Fitting a nanobody to a helical face of a Stenotrophomonas DUF6869 protein

How do you bind a surface where oily and polar side chains sit side by side? That is the problem posed by our target, a DUF6869 domain-containing protein from Stenotrophomonas. Its mostly helical site mixes isoleucine, methionine and tryptophan with amides and a glutamate. Covering nonpolar atoms usually pays, but a polar group that loses its water needs a new partner.

Here is the target: MEFLDRHALASAWVALQSATDGSALQSDSQWSAIQLNMMCIEDPEQAWGSVVEIFELSSDPWVLENLGAGPVETLLGLHGQFALNAIESYMSEKKAFLVVLTHVWRDALSPEVAQGLTSLTKRR

And here is the starting nanobody: EVQLVESGGGLVQPGRSLTLSCAASGFAVSGYIMGWYRQAPGKQRELVAAIQGDSTLYADSVKGRFTISRDNAKNSIYLQMNSLRPEDTALYYCAAYISSTGAKYWGQGTQVTVSS

The predicted pose of the binder on its target:
Amino acid sequence: MEFLDRHALASAWVALQSATDGSALQSDSQWSAIQLNMMCIEDPEQAWGSVVEIFELSSDPWVLENLGAGPVETLLGLHGQFALNAIESYMSEKKAFLVVLTHVWRDALSPEVAQGLTSLTKRR
Amino acid sequence: EVQLVESGGGLVQPGRSLTLSCAASGFAVSGYIMGWYRQAPGKQRELVAAIQGDSTLYADSVKGRFTISRDNAKNSIYLQMNSLRPEDTALYYCAAYISSTGAKYWGQGTQVTVSS
């Protein structure tokens, strides 16, 4: 699969979260949801790179809530150990990412991944 | 058992249209990412179009010419292919992404040949 520019994907995804139903912004940005979902399934490294770009583009609480409940939760569910390793590495320098993890529904995860996520969120 | 059956391929002249169909069984198409892929001889399989909910995604090479759609009552997806070009010649596959397992399922494919 050929992926678009990471910045273009991340920008469209952020815009989509605030787009009004039926708006041109929604129509112009809605492709980003499918693209990121397919990347979470088929190319977790590129999906994670896009998650990081989204987090660095926006501090909007609504965007961060959807980032956690959407692609981050999907990565933890489908590629749990990869996602745990990636989150741990990123949080070593970007502790603010913790807010995104508060939106991940742990009941959707395997017990091992849920335990790993709990361990990451309790580290000081 | 998950099954995907494509139909509607054939030999057509450049500039003409075809509609491909994919009938799914064993799961509801409305709940998953569904897509069309194609593979020309000697090339890698490539995504043509995908649909999830009300959202669609197209490869740049087909945007504006091809349309993916879903009929939940018939448990099917379609690919309307307009303004066909020789470069669209390929074996076209229906695919389903089962998000809960990460599994991807393929049909057997339907051949589209665009020749003058």

Residues are numbered sequentially along each chain, with no antibody numbering scheme. Every structure and verdict here is a prediction model's view of the interface, and none was measured in a lab. We compare each design with the template, meaning the best design so far, and the changes are always in the nanobody.

We begin with D54E/L57G, both in CDR2, and the predicted effect is strongly negative. In the template, L57 lies against the target's I34 and Q35, while D54 only grazes target Q30. The variant cannot be placed reliably on the target. Losing the leucine side chain is the likelier cause, though this pair alone cannot settle that.

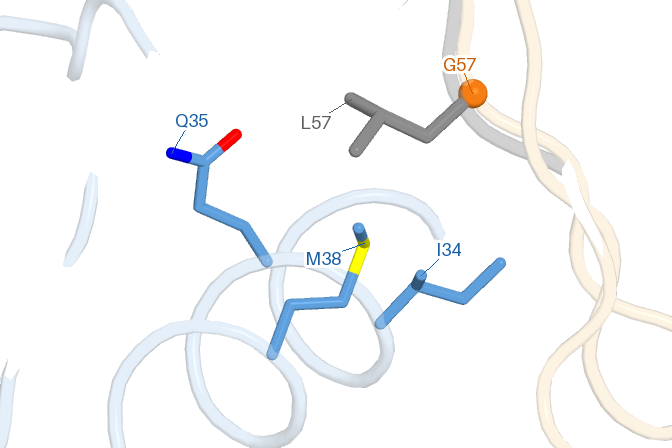
L57G laid onto the template's pose, with the old side chain in gray, the new residue in orange, and target I34, Q35 and M38 in blue. Dashes in these pictures mark polar contacts in a single prediction; only those that persist from model to model count as bonds in the text.

Next, T56Y/K104R, in CDR2 and CDR3, is predicted to be neutral. Where threonine skimmed the surface, tyrosine rests against target Q30, with a backbone hydrogen bond as well. Arginine keeps lysine's salt bridge to target E42 but loses the packing there. The new contacts bring no net gain, so we keep the template.

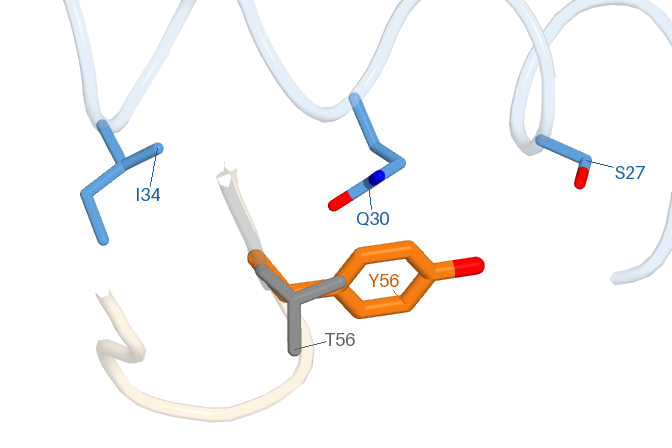
T56Y beside target S27, Q30 and I34.

With S55V, in CDR2, the modelled interface deteriorates. The serine hydrogen-bonds to target Q30 and sits against target I34, whereas the valine design has no dependable binding position. Valine lacks the hydroxyl and branches close to the backbone, so it may be an awkward fit in this part of the loop.

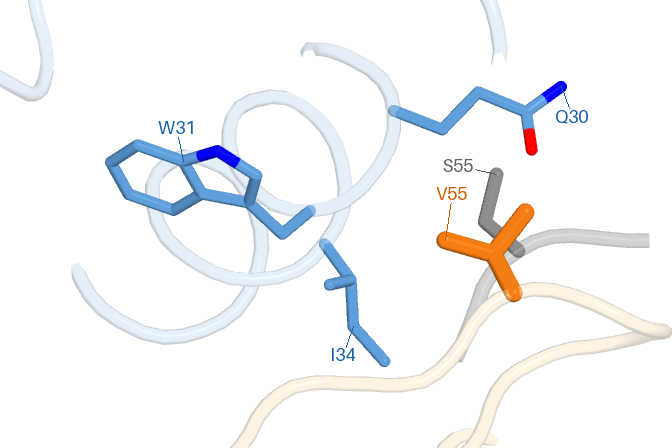
S55V with target Q30, W31 and I34.

Now take S99L, in CDR3, which gives a better predicted binder. Serine only brushed target L78, but leucine settles against the target's N37, I41 and T74. Elsewhere, binder I33 loses its packing with target N37, as does binder K104 with target E42. The surface that leucine covers presumably outweighs those losses, and this design becomes the template.

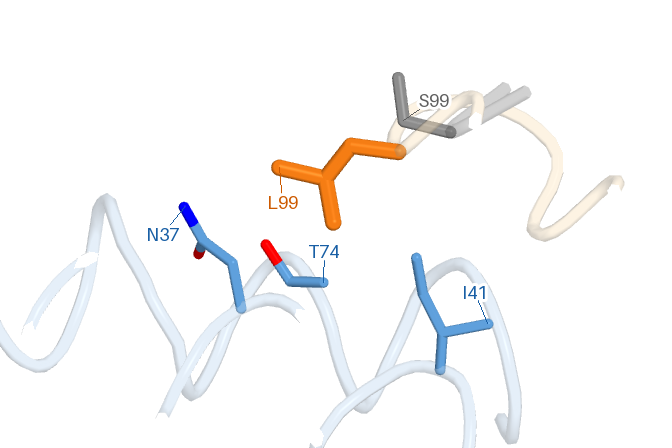
S99L among target N37, I41 and T74.

Back in CDR2, L57N is predicted to be highly deleterious. In this template the leucine nestles among the target's W31, I34 and Q35, and with asparagine no convincing complex emerges. The two side chains are broadly similar in shape, so the likely problem is a polar amide facing a largely oily patch. We keep leucine.

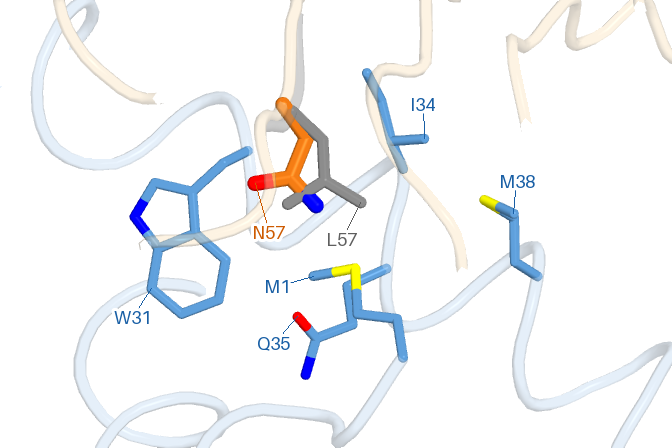
L57N laid onto the template's pose, near target M1, W31, I34, Q35 and M38.

D54N, in the same loop, is predicted to be harmless. Aspartate and asparagine both make only glancing contact with target Q30, which suggests that the negative charge matters little at this edge. The template stands.

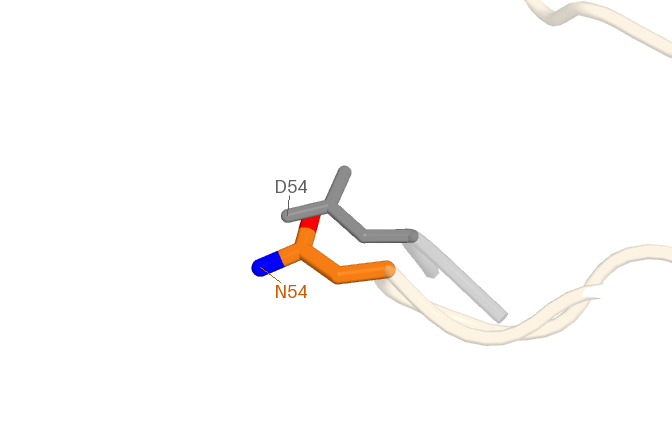
D54N, with no target residue close enough to draw.

For D54G/L99S, the modelled interface deteriorates sharply. Binder position 54 stays at the fringe of target Q30. Returning to serine at 99 gives up the packing with target N37, I41 and T74 for a faint touch on L78. That fits the earlier comparison of serine and leucine, although the glycine may add a cost of its own. Neither change is kept.

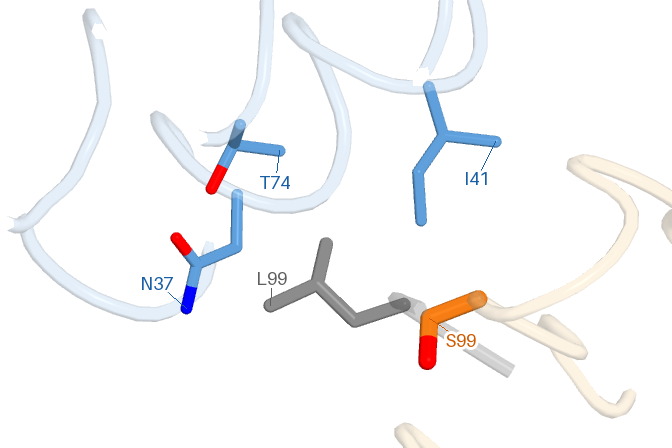
L99S facing target N37, I41 and T74.

What about Y97G, in CDR3? It makes a far poorer predicted binder. The tyrosine spreads over the target's M38, I41 and E42 and hydrogen-bonds to that glutamate. With glycine, the nanobody's placement becomes uncertain, probably because removing the side chain leaves a gap within the interface.

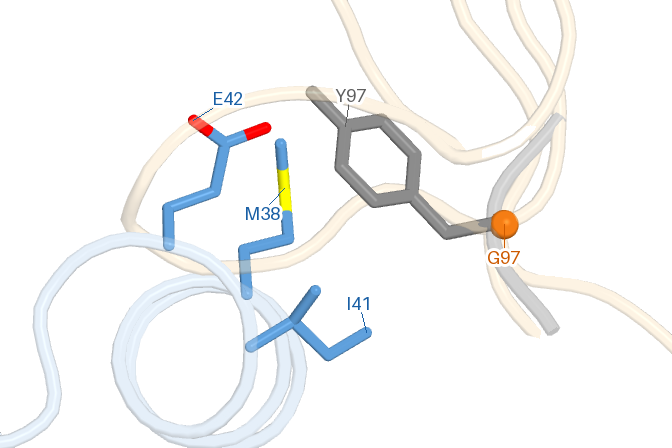
Y97G laid onto the template's pose, over target M38, I41 and E42.

The predicted effect of Y58F, in CDR2, is negligible. Neither ring keeps a lasting contact with the target, so the hydroxyl seems to have no job at the interface. Binder K104 regains its packing with target E42, but the template stays as it is.

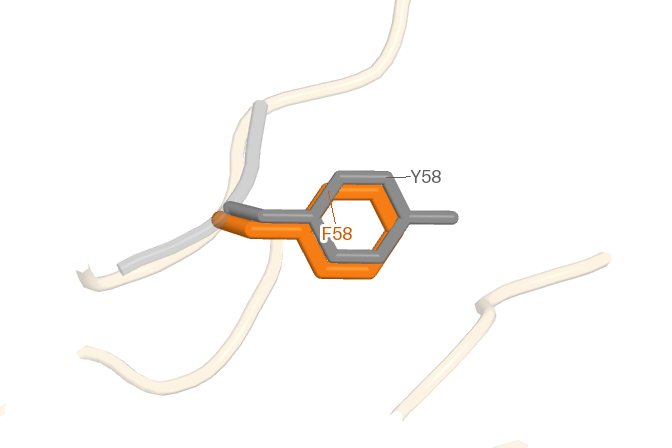
Y58F, with no target residue near enough to appear.

Q52K, also in CDR2, is predicted to be very harmful. Glutamine lies along target I34 and hydrogen-bonds to target N37, matching both sides of the site's chemistry. The lysine design yields no trustworthy arrangement. Lysine is longer, charged and unable to accept a hydrogen bond with its side chain, any of which could spoil the fit.

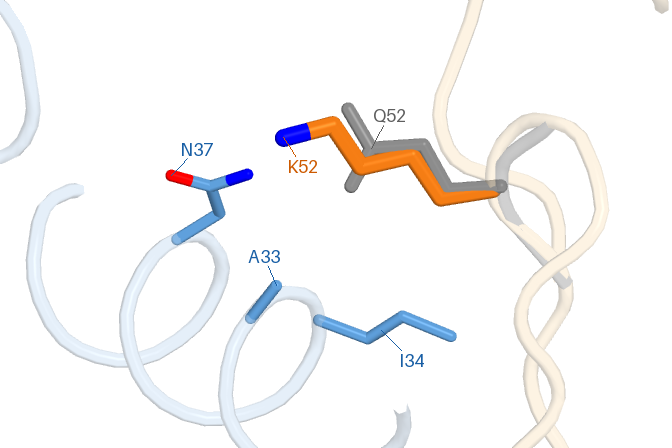
Q52K laid onto the template's pose, beside target A33, I34 and N37.

Then comes I33A/A59V, in CDR1 and CDR2, with a large negative predicted effect. In the template, binder I33 leans on target M38, while binder A59 has no persistent contact. After both changes, the bound position is in doubt. Shortening the isoleucine plausibly uncovers the methionine, but we cannot separate that from the added bulk at 59.

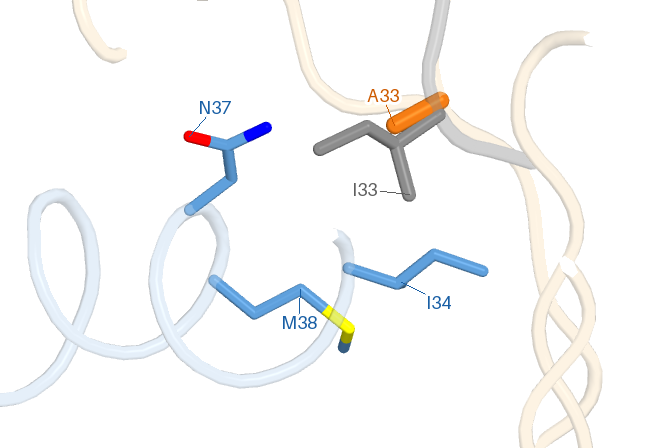
I33A laid onto the template's pose, near target I34, N37 and M38.

With I98S, in CDR3, the modelled interface improves. Old and new residues alike hardly reach target I41, so their own contacts do not explain the result. Binder I33 does recover its packing with target N37, perhaps through a small adjustment of the loops. This is our new template, carrying I98S and S99L.

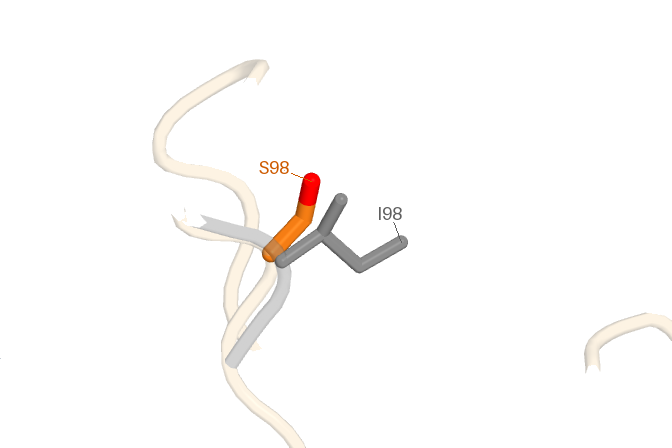
I98S, with no target residue within drawing distance.

Q52V/K104N gives a much poorer predicted binder, and one that sits differently on the target. Valine loses glutamine's contacts with target I34 and N37. Asparagine gives up the salt bridge to target E42 and instead hydrogen-bonds to target T74 and the backbone of A69 and G70. Those new bonds belong to a different arrangement and apparently fail to compensate. Either change could be responsible, and we keep neither.

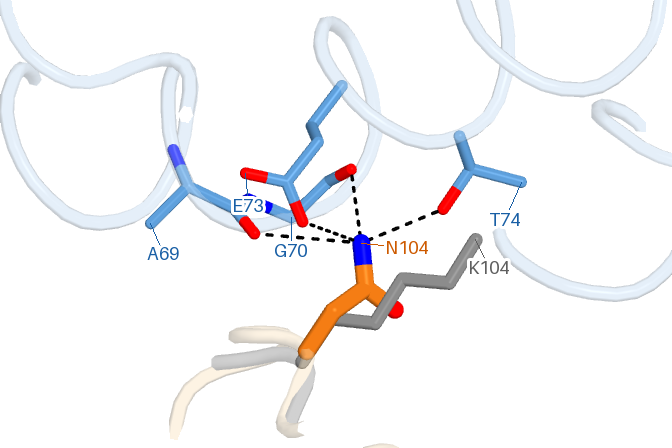
K104N, with the old binder laid onto the new pose, near target A69, G70, E73 and T74.

In CDR3 again, L99F is predicted to be deleterious. Phenylalanine still meets the target's N37 and T74 but loses leucine's contact with target I41. A flat, rigid ring seems to follow this surface less well than a branched aliphatic chain, so leucine stays.

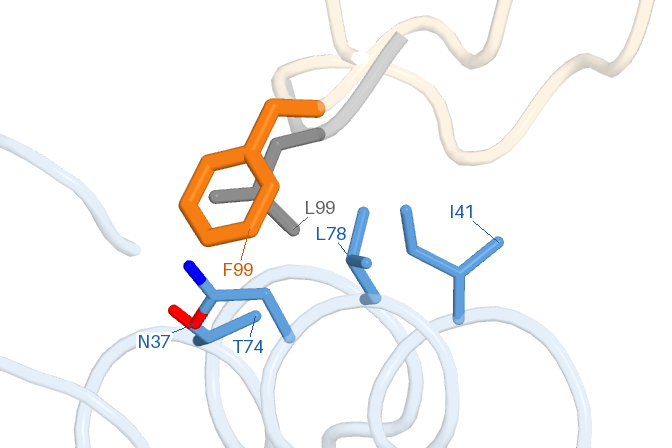
L99F with target N37, I41, T74 and L78.

Consider Y97F, whose predicted effect is neutral. In the current template, tyrosine lies against target M38 and E42 without its earlier hydrogen bond. Phenylalanine holds on to the methionine alone, which suggests that the hydroxyl is dispensable. The template is unchanged.

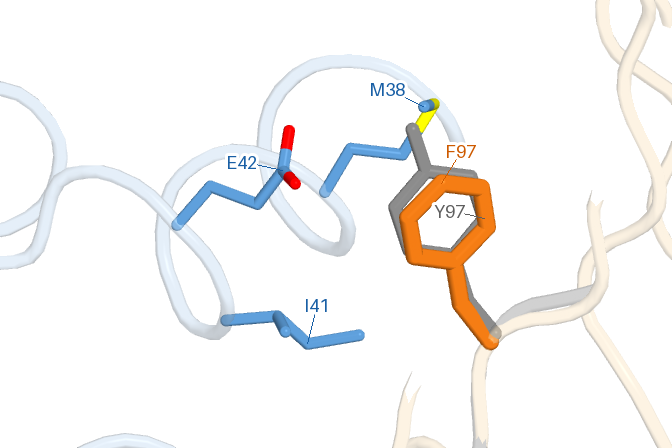
Y97F over target M38, I41 and E42.

A28T/Y97L is predicted to be harmless too. Binder position 28, in CDR1, makes no sustained contact either way. Leucine at 97 keeps the contact with target M38 and trades target E42 for I41. In this pairing, at least, nonpolar bulk seems to serve without a ring. With no gain, the pair is set aside.

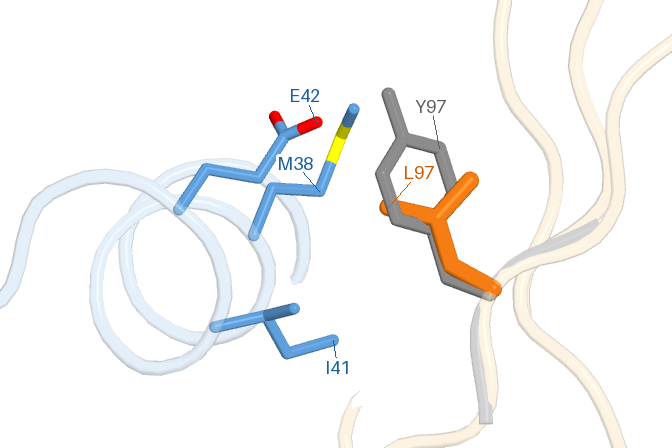
Y97L beside target M38, I41 and E42.

For S55G/Y97F, the predicted effect is positive. Phenylalanine here contacts target M38 and E42, as tyrosine did, while glycine only skims target Q30 and I34, where serine sat closely. Since Y97F alone was neutral on this template, the gain points to S55G, at least alongside phenylalanine. Lighter contact does not itself explain it, but glycine may relieve crowding or ease the loop's turn, which would also fit valine's poor showing. Both changes enter the template.

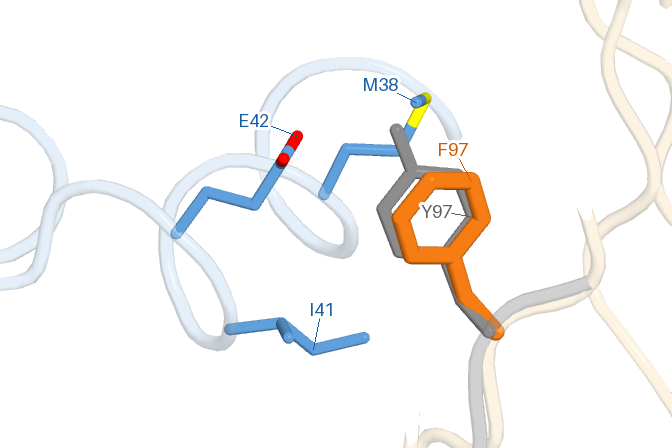
Y97F, from the paired change, with target M38, I41 and E42.

Turning to CDR2, L57F makes a poorer predicted binder. Leucine now reaches the target's M1 as well as W31, I34 and Q35. Phenylalanine keeps the helical contacts but loses the methionine, so shape appears to matter here as well as hydrophobicity. We keep leucine.

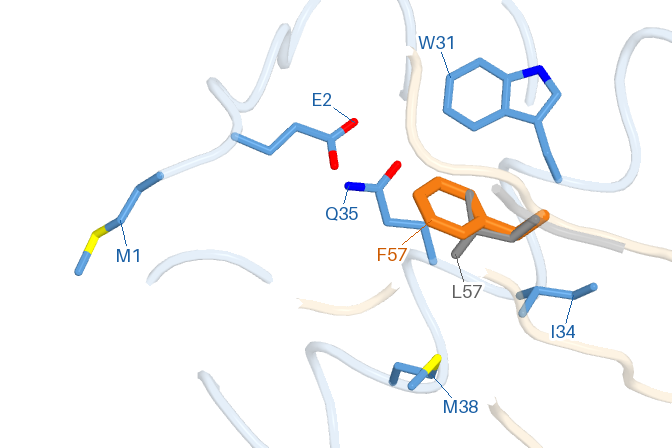
L57F among target M1, W31, I34, Q35 and M38.

The best design of the series therefore carries S55G/Y97F/I98S/S99L. It is a far better predicted binder than the start, and its interface is modelled with confidence.

Here is its sequence: EVQLVESGGGLVQPGRSLTLSCAASGFAVSGYIMGWYRQAPGKQRELVAAIQGDGTLYADSVKGRFTISRDNAKNSIYLQMNSLRPEDTALYYCAAFSLSTGAKYWGQGTQVTVSS

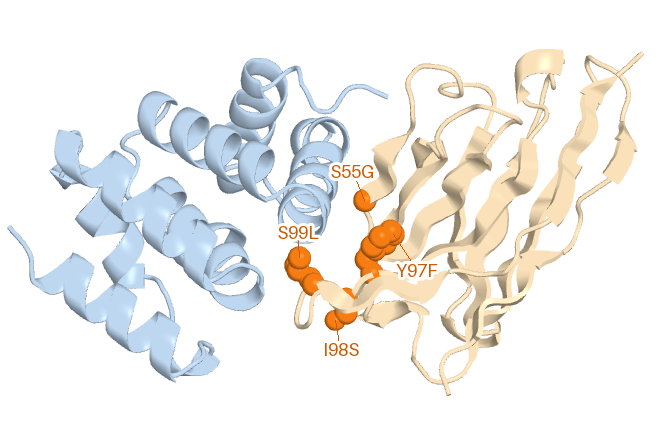
The whole final complex, with the target in pale blue, the binder in pale orange, and side chains that differ from the start as orange spheres.

So what does this target want? The predictions favor well-fitted nonpolar side chains across its helical face. Leucine at binder position 57 covers target M1, W31, I34 and Q35, and leucine at 99 covers target N37, I41 and T74. At both positions, a smaller polar residue and a larger aromatic one each fare worse. Target M38 is surrounded by the binder's I33, L47, A50 and residue 97, although L47 and A50 were never varied and I33 only in a pair. Position 97 appears to need nonpolar bulk, with tyrosine, phenylalanine or leucine all acceptable and glycine to be avoided.

Among the polar contacts, the predictions favor glutamine at 52 as a partner for target N37 and disfavor lysine there. Lysine or arginine at 104 appears to suit target E42, though the final model shows packing without a salt bridge. At the margins, they favor small residues, glycine at 55 and serine at 98, and tolerate conservative changes at 54 and 58. Above all, they argue against hollowing out the nonpolar contacts or putting a polar group in their place.